# Side-chain changes in a nanobody against a fungal SUI1 domain-containing protein

Target, a SUI1 domain-containing protein from fungi: MDPLTSASIDPFAEADEDTGETKQAQNYIHIRIQQRNGRKTLTTVQGLPKKFDQKKILKVIKKQFACNGTIVADSEMGEVIQLQGDQRKVVQEFLINKKEGLGLDAKTIKVHGF

Starting nanobody (VHH, 124 residues): DVQLVESGGGLVHPGGSLRLSCAASGRSISLYDMGWFRQAPGKDREFVAAILRSDGSTYYADSVQGRFTISRDNDKNSVYLQMNSLKPEDTAVYYCAATNPLLRTDDKENYEYWGRGTQVTVSS

Co-folded model of the target and the binder:
Amino acid sequence: MDPLTSASIDPFAEADEDTGETKQAQNYIHIRIQQRNGRKTLTTVQGLPKKFDQKKILKVIKKQFACNGTIVADSEMGEVIQLQGDQRKVVQEFLINKKEGLGLDAKTIKVHGF
Amino acid sequence: DVQLVESGGGLVHPGGSLRLSCAASGRSISLYDMGWFRQAPGKDREFVAAILRSDGSTYYADSVQGRFTISRDNDKNSVYLQMNSLKPEDTAVYYCAATNPLLRTDDKENYEYWGRGTQVTVSS
């Protein structure tokens, strides 16, 4: 894929890599917002550790947040959770929550576009 | 925390059957995905079967598919493994384990709580 001078819509939101999230050689979980088909907003969650079952996680997220969602596969990024709407805050809270979520360390999560 | 205690192991002839039980205490098994693992002498602990908390779906290692059945009884806070058509290669210590229901069930590194195991020996 040829580089572009300005980012177009990309479901994996690679334009935010300049924030320094990769310079420490850490695996970050990226929560991004994207517009698709004009005005519709999607939230993507990329980089969940392989120990997690993404289908189970999506099922819980859809139930708790009453939103639509799907998992898409990418040859470079692996499985990516896509959610309808701007779900960035509720997803971040779910990933961190030790009781009803994944119990992840907040510093391993990058939320883009705030 | 949940404590897990396995029972029901023993010596059985090839082709025989055994039923393992895993009694849990401290917390309800309804909070976890539950699994059985086994470890033969000199080998690494391997996945046998799992049952999901969400809908009761079950998963099995290829080597036991069709012969073993995992089940649970939330009222008794117990998990079971029915083992039929046993073979000498099923000889192992069998462990009951519990994991966070958002983790993969076939990876032993995901399981936080383990029983101490029960010996199953299949020998002529």

The starting binder addresses a patch of loop and helix around target Lys56, which forms a salt bridge with binder Asp33 (CDR1) and lies against binder Leu52 (CDR2). CDR3 runs along target Lys51, Phe52 and Asp53 and reaches target Ile57, Gly101 and Leu102. Residues are numbered sequentially along each chain, without an antibody numbering scheme.

All structures and effects described here are computed, and no binding has been measured. Each variant is made from, and compared with, the current lead, initially the starting nanobody. All changes are in the binder.

1. The L52F/L102P variant is predicted to bind the target much worse, and no reliable complex emerges. In the lead, binder Leu102 sits among target Lys56, Ile57, Gly101 and Leu102 and makes a main-chain hydrogen bond with target Asp53. Proline lacks an amide hydrogen and constrains the backbone, so it may disrupt this arrangement, although the bulkier Phe52 could also contribute.

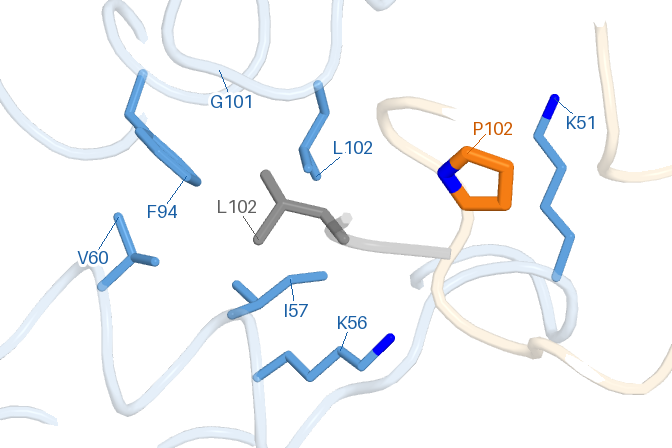
L102P overlaid on the lead's pose near target Lys56, Ile57 and Leu102, with the old side chain gray, the new one orange and target residues blue. Here and below, any dashes link polar atoms that lie close in one sampled model; some don't hold up in repeat predictions, and the text doesn't count them.

2. With L103E, R104Y and N110Q, affinity will probably fall sharply. The original CDR3 residues all engage target Lys51: Leu103 rests against it and target Phe52, while Arg104 and Asn110 hydrogen-bond to its backbone. The variant cannot be placed with confidence. A carboxylate in leucine's nonpolar position is one plausible cause, and loss of the positive charge beside target Asp53 is another.

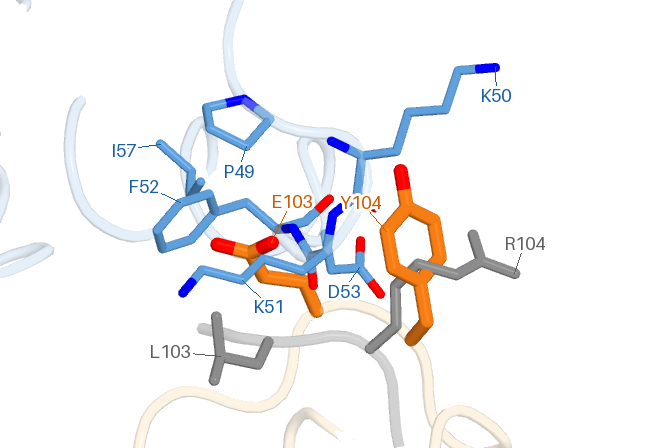
R104Y and L103E overlaid on the lead's pose near target Lys51, Phe52 and Asp53.

3. If P101L and L102V are made, binding is likely to be far poorer. The backbone of binder Pro101 hydrogen-bonds to target Lys56 in the lead, but the variant has no dependable binding mode. Removing proline may loosen CDR3, and the shorter valine may fall short of the hydrophobic surface around target Ile57.

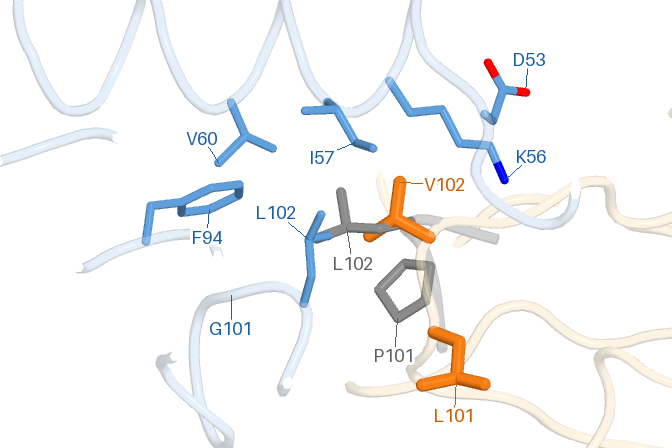
L102V and P101L overlaid on the lead's pose near target Lys56, Ile57 and Leu102.

4. The L52W/T105D variant is expected to bind much more weakly. Binder Leu52 and Thr105 flank target Lys56, the threonine only grazing it. Aspartate might in principle complement the lysine, yet the placement becomes uncertain, perhaps because tryptophan crowds this space.

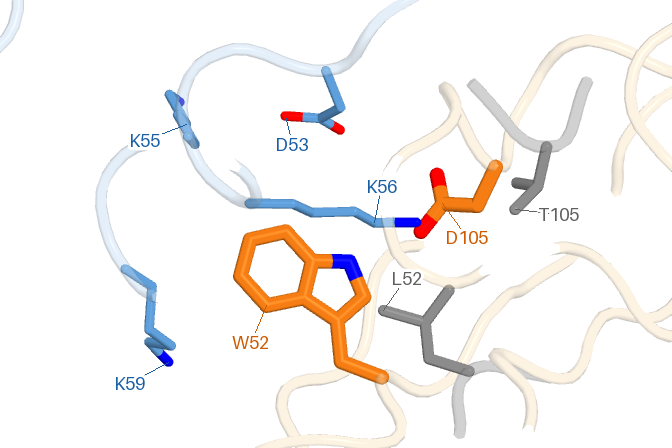
L52W and T105D with target Asp53, Lys55, Lys56 and Lys59.

5. With L52G, D55S and P101S, predicted affinity drops steeply, leaving no trustworthy complex. Glycine removes the side chain that lay against target Lys56, and Ser55 removes a CDR2 negative charge at the edge of contact with target Lys59. Together with Ser101, these changes may also make both loops more flexible.

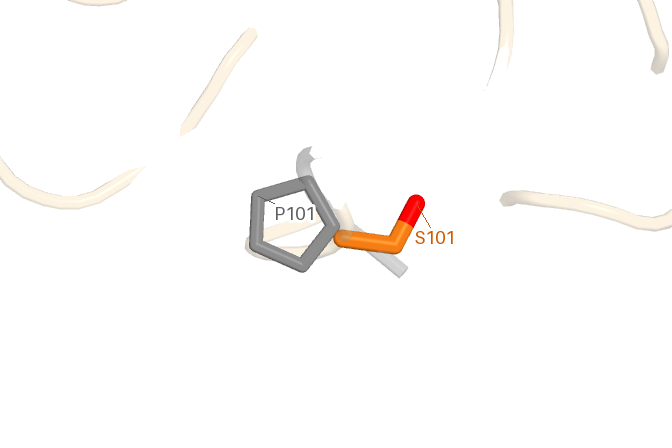
P101S, with no target residue close enough to be drawn.

6. If D33Y and L103S are made, binding is likely to be much poorer. Tyrosine cannot reproduce the salt bridge from binder Asp33 to target Lys56, and serine offers little of the nonpolar surface that Leu103 presents to target Lys51 and Phe52. Either loss could explain why no convincing orientation is found.

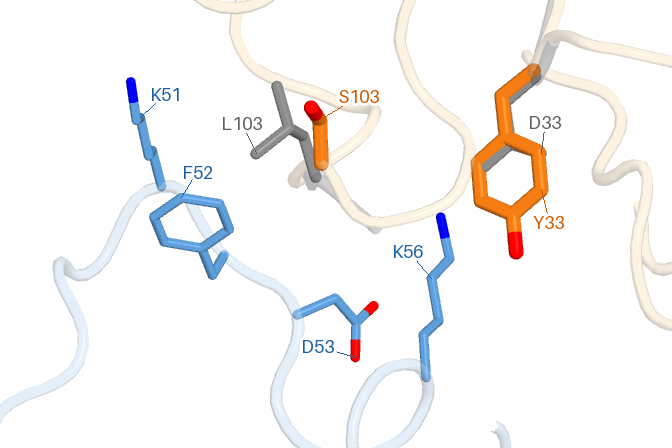
L103S and D33Y overlaid on the lead's pose near target Lys51, Phe52 and Lys56.

7. The L52H/L103F variant is predicted to bind about as well as the lead. Binder His52 takes over leucine's contact with target Lys56. Phe103 still lies against target Lys51 and Phe52 and keeps the backbone hydrogen bond to Lys56. Both positions can apparently accommodate a ring, but the pair brings no clear gain and is not retained.

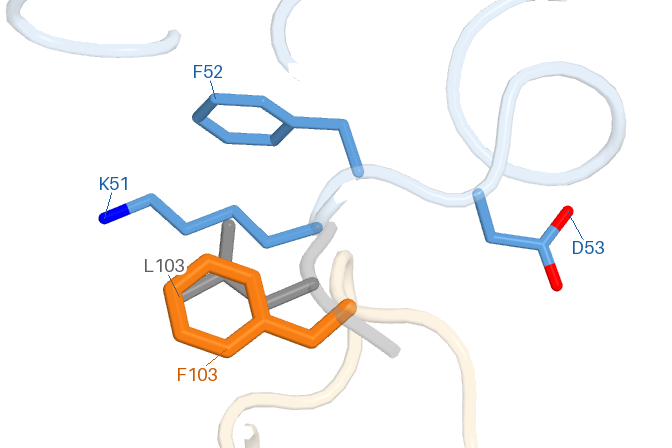
L103F with target Lys51, Phe52 and Asp53.

8. With D33F and D55G, affinity will probably decrease greatly, and the complex is again poorly defined. The variant removes the acid paired with target Lys56 and the one near target Lys59. A binder with less negative charge plausibly suits this basic face of the helix less well.

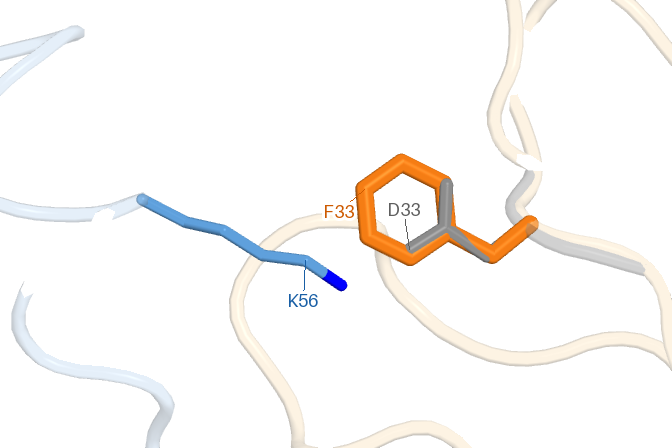
D33F overlaid on the lead's pose near target Lys56.

9. If N100R and L102F are made, binding is likely to be better. Binder Asn100 only brushes target Gly101, whereas the longer Arg100 hydrogen-bonds to the backbone of target Leu102. Binder Phe102 keeps the main-chain bond with target Asp53 and extends to target Val60 and Phe94, suggesting that it fills the hydrophobic pocket more completely.

The surroundings also shift. Binder Asp55 gains a salt bridge with target Lys59, and binder Tyr59 and Thr105 engage target Lys56. That lysine loses its bonds to binder Asp33 and Pro101, and binder Arg104 no longer rests against target Lys51. The separate contributions of the two changes are unknown, and both are carried into the new lead.

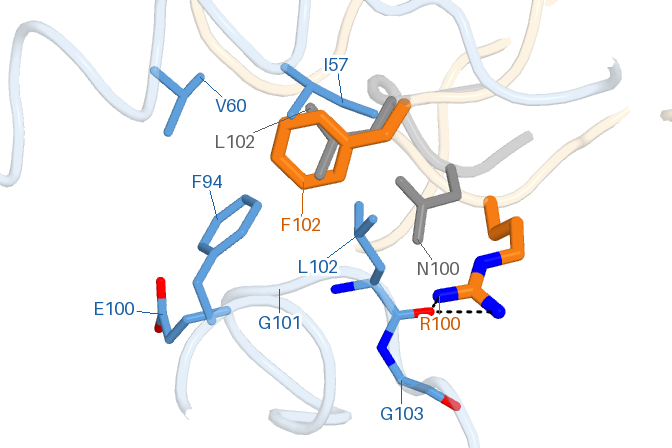
L102F and N100R with target Ile57, Val60, Phe94, Gly101 and Leu102.

10. The L103I/T105N variant is predicted to bind far worse. Binder Ile103 still meets target Lys51 and Phe52, and Asn105 hydrogen-bonds to target Lys56 as threonine does. The contacts therefore do not explain the result, and the lead stands.

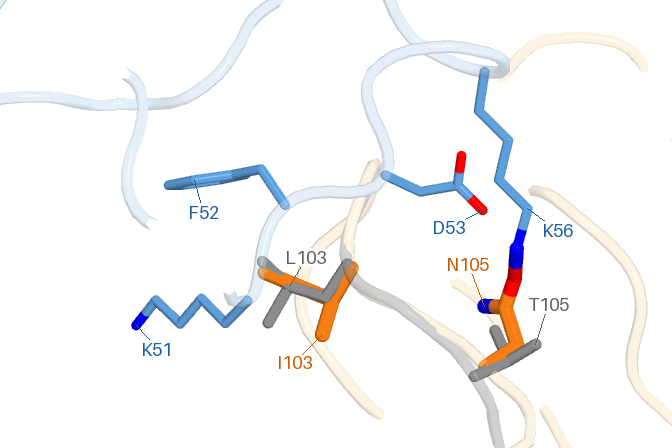
L103I and T105N with target Lys51, Phe52, Asp53 and Lys56.

11. With L52D and D106R, affinity will probably increase. Binder Asp52 turns a nonpolar contact with target Lys56 into a salt bridge. The Asp33 bridge to that lysine returns, as does the contact of binder Arg104 with target Lys51, while the hydrogen bond from binder Thr105 is lost. Position 106 has no lasting target contact in either form. Charge pairing at Lys56 is the more direct explanation, though an indirect effect of Arg106 cannot be excluded. This variant becomes the current lead.

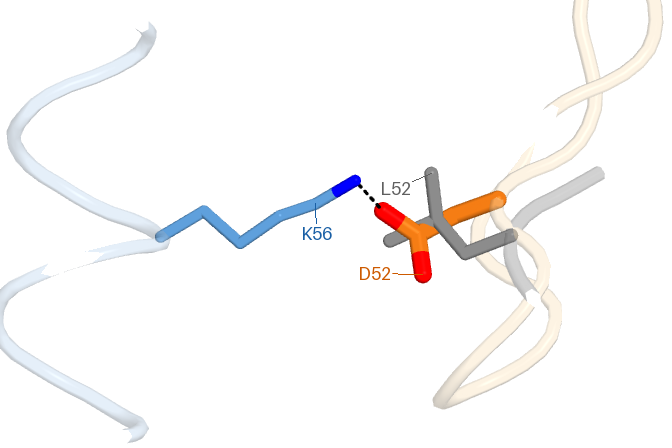
L52D with target Lys56.

12. If D52N, R100G and F102H are made, binding is likely to be far poorer, with no credible complex. Asparagine removes a charge paired with target Lys56, and glycine removes the side chain that reaches target Leu102. Histidine puts a smaller, polar ring in the pocket lined by target Ile57, Val60 and Phe94. Each is a plausible cost.

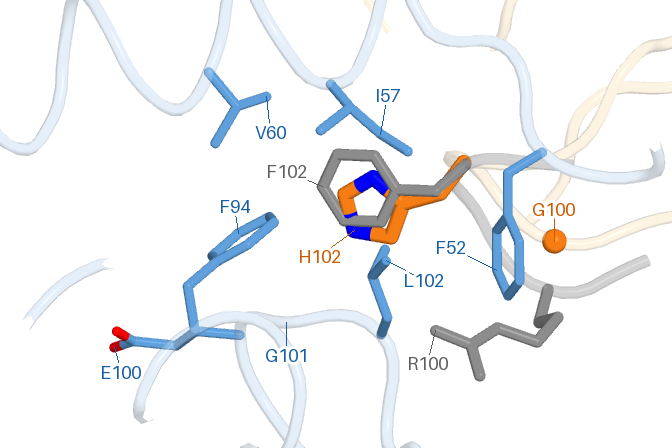
F102H and R100G with target Ile57, Val60, Phe94 and Leu102.

13. The D52A/N110Q variant is expected to bind much worse. Binder Ala52 loses the salt bridge and any persistent target contact, while position 110 stays at the fringe of target Lys51. Binder Arg104 also slips from its packing against Lys51. New contacts, including binder Arg53 with the backbone of target Lys99 and binder Arg100 with target Phe52, apparently do not compensate. The lost charge at position 52 is the likelier cause.

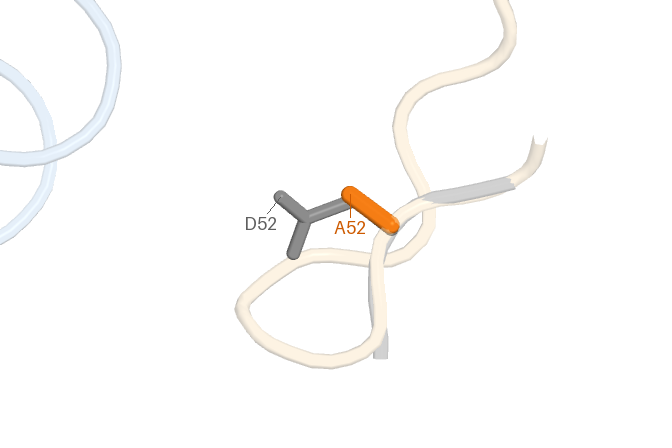
D52A with the lead overlaid on the variant's pose and no target residue close enough to be drawn.

14. With D33N and R100S, affinity will probably fall substantially. Binder Asn33 resembles aspartate in shape but is neutral, and it no longer holds target Lys56. Ser100 seems too short to reach target Leu102, which arginine both touches and hydrogen-bonds. Neither new residue maintains contact with the target.

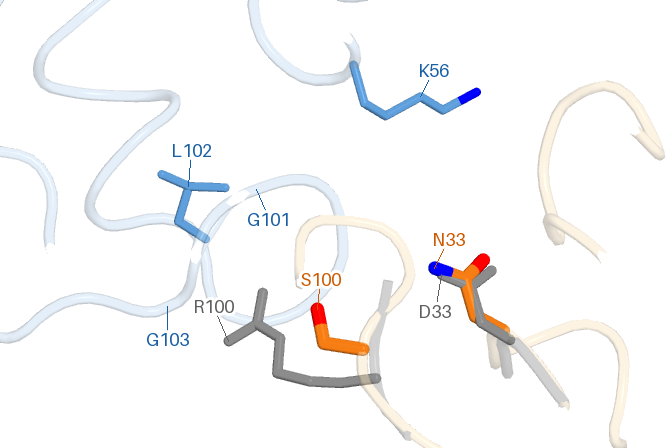
R100S and D33N with target Lys56, Gly101, Leu102 and Gly103.

15. If D33I and D52S are made, binding is likely to be much weaker. Both salt bridges to target Lys56 disappear, and neither replacement forms a steady contact. The bridge from binder Asp55 to target Lys59 is also lost, suggesting that the acids around Lys56 help to position the rest of CDR2.

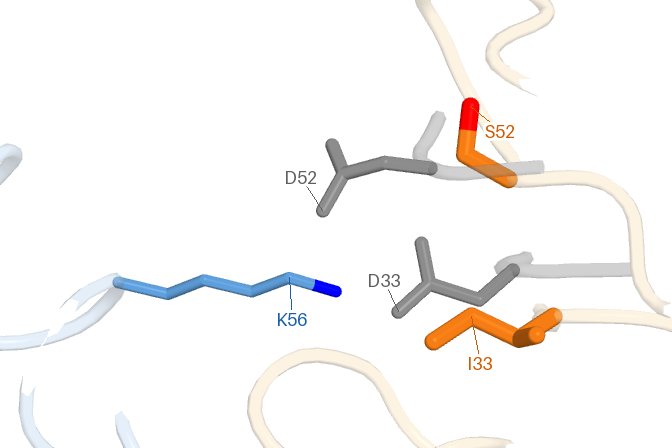
D52S and D33I with target Lys56.

16. The F102W/L103Q/R104P variant is predicted to bind far worse and has no well-defined placement. Tryptophan may overfill the pocket that holds binder Phe102, and glutamine is more polar than the leucine beside target Phe52. Proline may disturb the hydrogen bonds that binder Arg104 makes with the backbone of target Lys50 and Lys51.

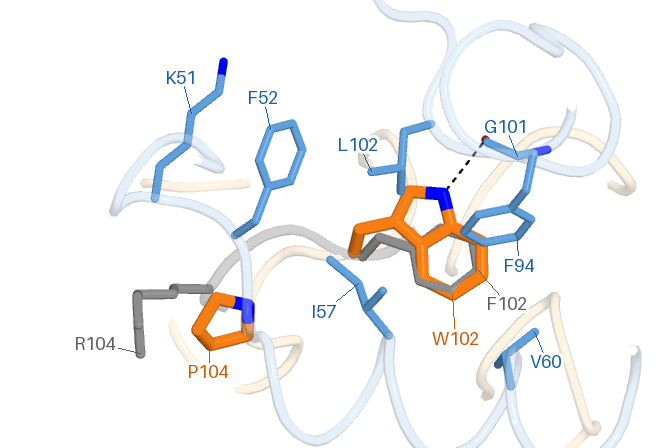
F102W and R104P with target Lys51, Phe52, Ile57, Val60 and Phe94.

17. With T99A, T105S and E112D, affinity will probably rise. None of the original CDR3 residues has a persistent target contact in the lead. Binder Ser105 now hydrogen-bonds to target Lys56 and Asp112 meets target Ala15, while Ala99 stays out of contact. Binder Asp1 and Arg27 gain hydrogen bonds involving target Glu14 and Pro11, respectively, although Asp1 also brings like charges together. The smaller side chains may let the target's N-terminal segment settle against the binder. No single change is isolated, and all three are kept.

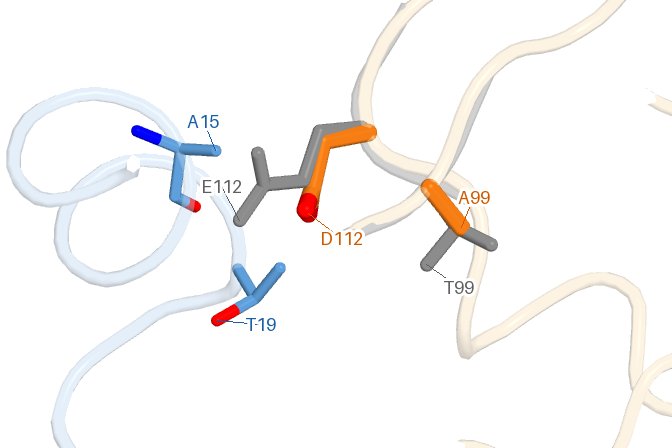
E112D and T99A near target Ala15 and Thr19, with the lead overlaid on the variant's pose.

Variant 17 is the best design overall. It carries L52D, T99A, N100R, L102F, T105S, D106R and E112D, has a confidently modelled interface, and is predicted to bind far better than the starting nanobody.

Final nanobody: DVQLVESGGGLVHPGGSLRLSCAASGRSISLYDMGWFRQAPGKDREFVAAIDRSDGSTYYADSVQGRFTISRDNDKNSVYLQMNSLKPEDTAVYYCAAARPFLRSRDKENYDYWGRGTQVTVSS

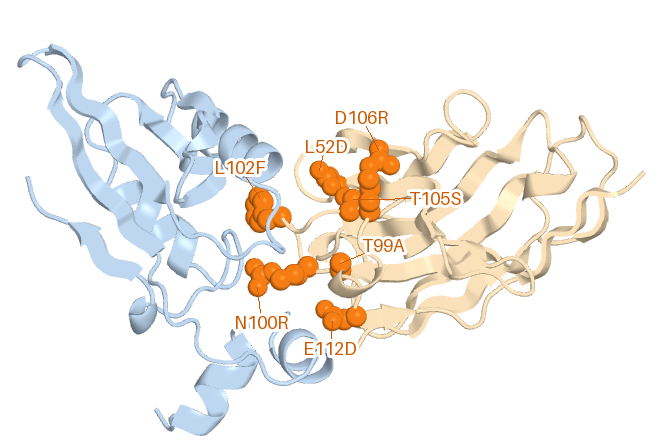
The final complex, with the target pale blue, the binder pale orange and side chains that differ from the start as orange spheres.

The predictions favor a binder that combines acidic CDR1 and CDR2 residues with a hydrophobic CDR3 anchor. Aspartates at binder positions 33 and 52 pair with target Lys56, supported by Ser105, and binder Asp55 pairs with target Lys59. Phenylalanine at binder position 102 fills the pocket formed by target Ile57, Val60, Phe94, Gly101 and Leu102. Next to it, binder Arg100 reaches the backbone of target Gly101 and Leu102 and, in the final model, pairs with target Asp16.

Binder position 103 suits leucine, and apparently tolerates phenylalanine, against target Lys51 and Phe52. Binder residues 102 and 104 make main-chain hydrogen bonds with target Asp53 and Lys51. At the periphery, binder Leu31, Tyr32 and Pro101 surround target Phe12, and binder Arg27 and Arg53 pair with target Glu14 and Glu100, respectively.

The predictions disfavor removing the acids around target Lys56, shortening binder Arg100, and placing proline at binder position 102 or 104. Variants with valine, histidine or tryptophan at 102, or with a polar residue or isoleucine at 103, also fare poorly. Because every variant combines changes, these preferences are inferences from the pattern as a whole.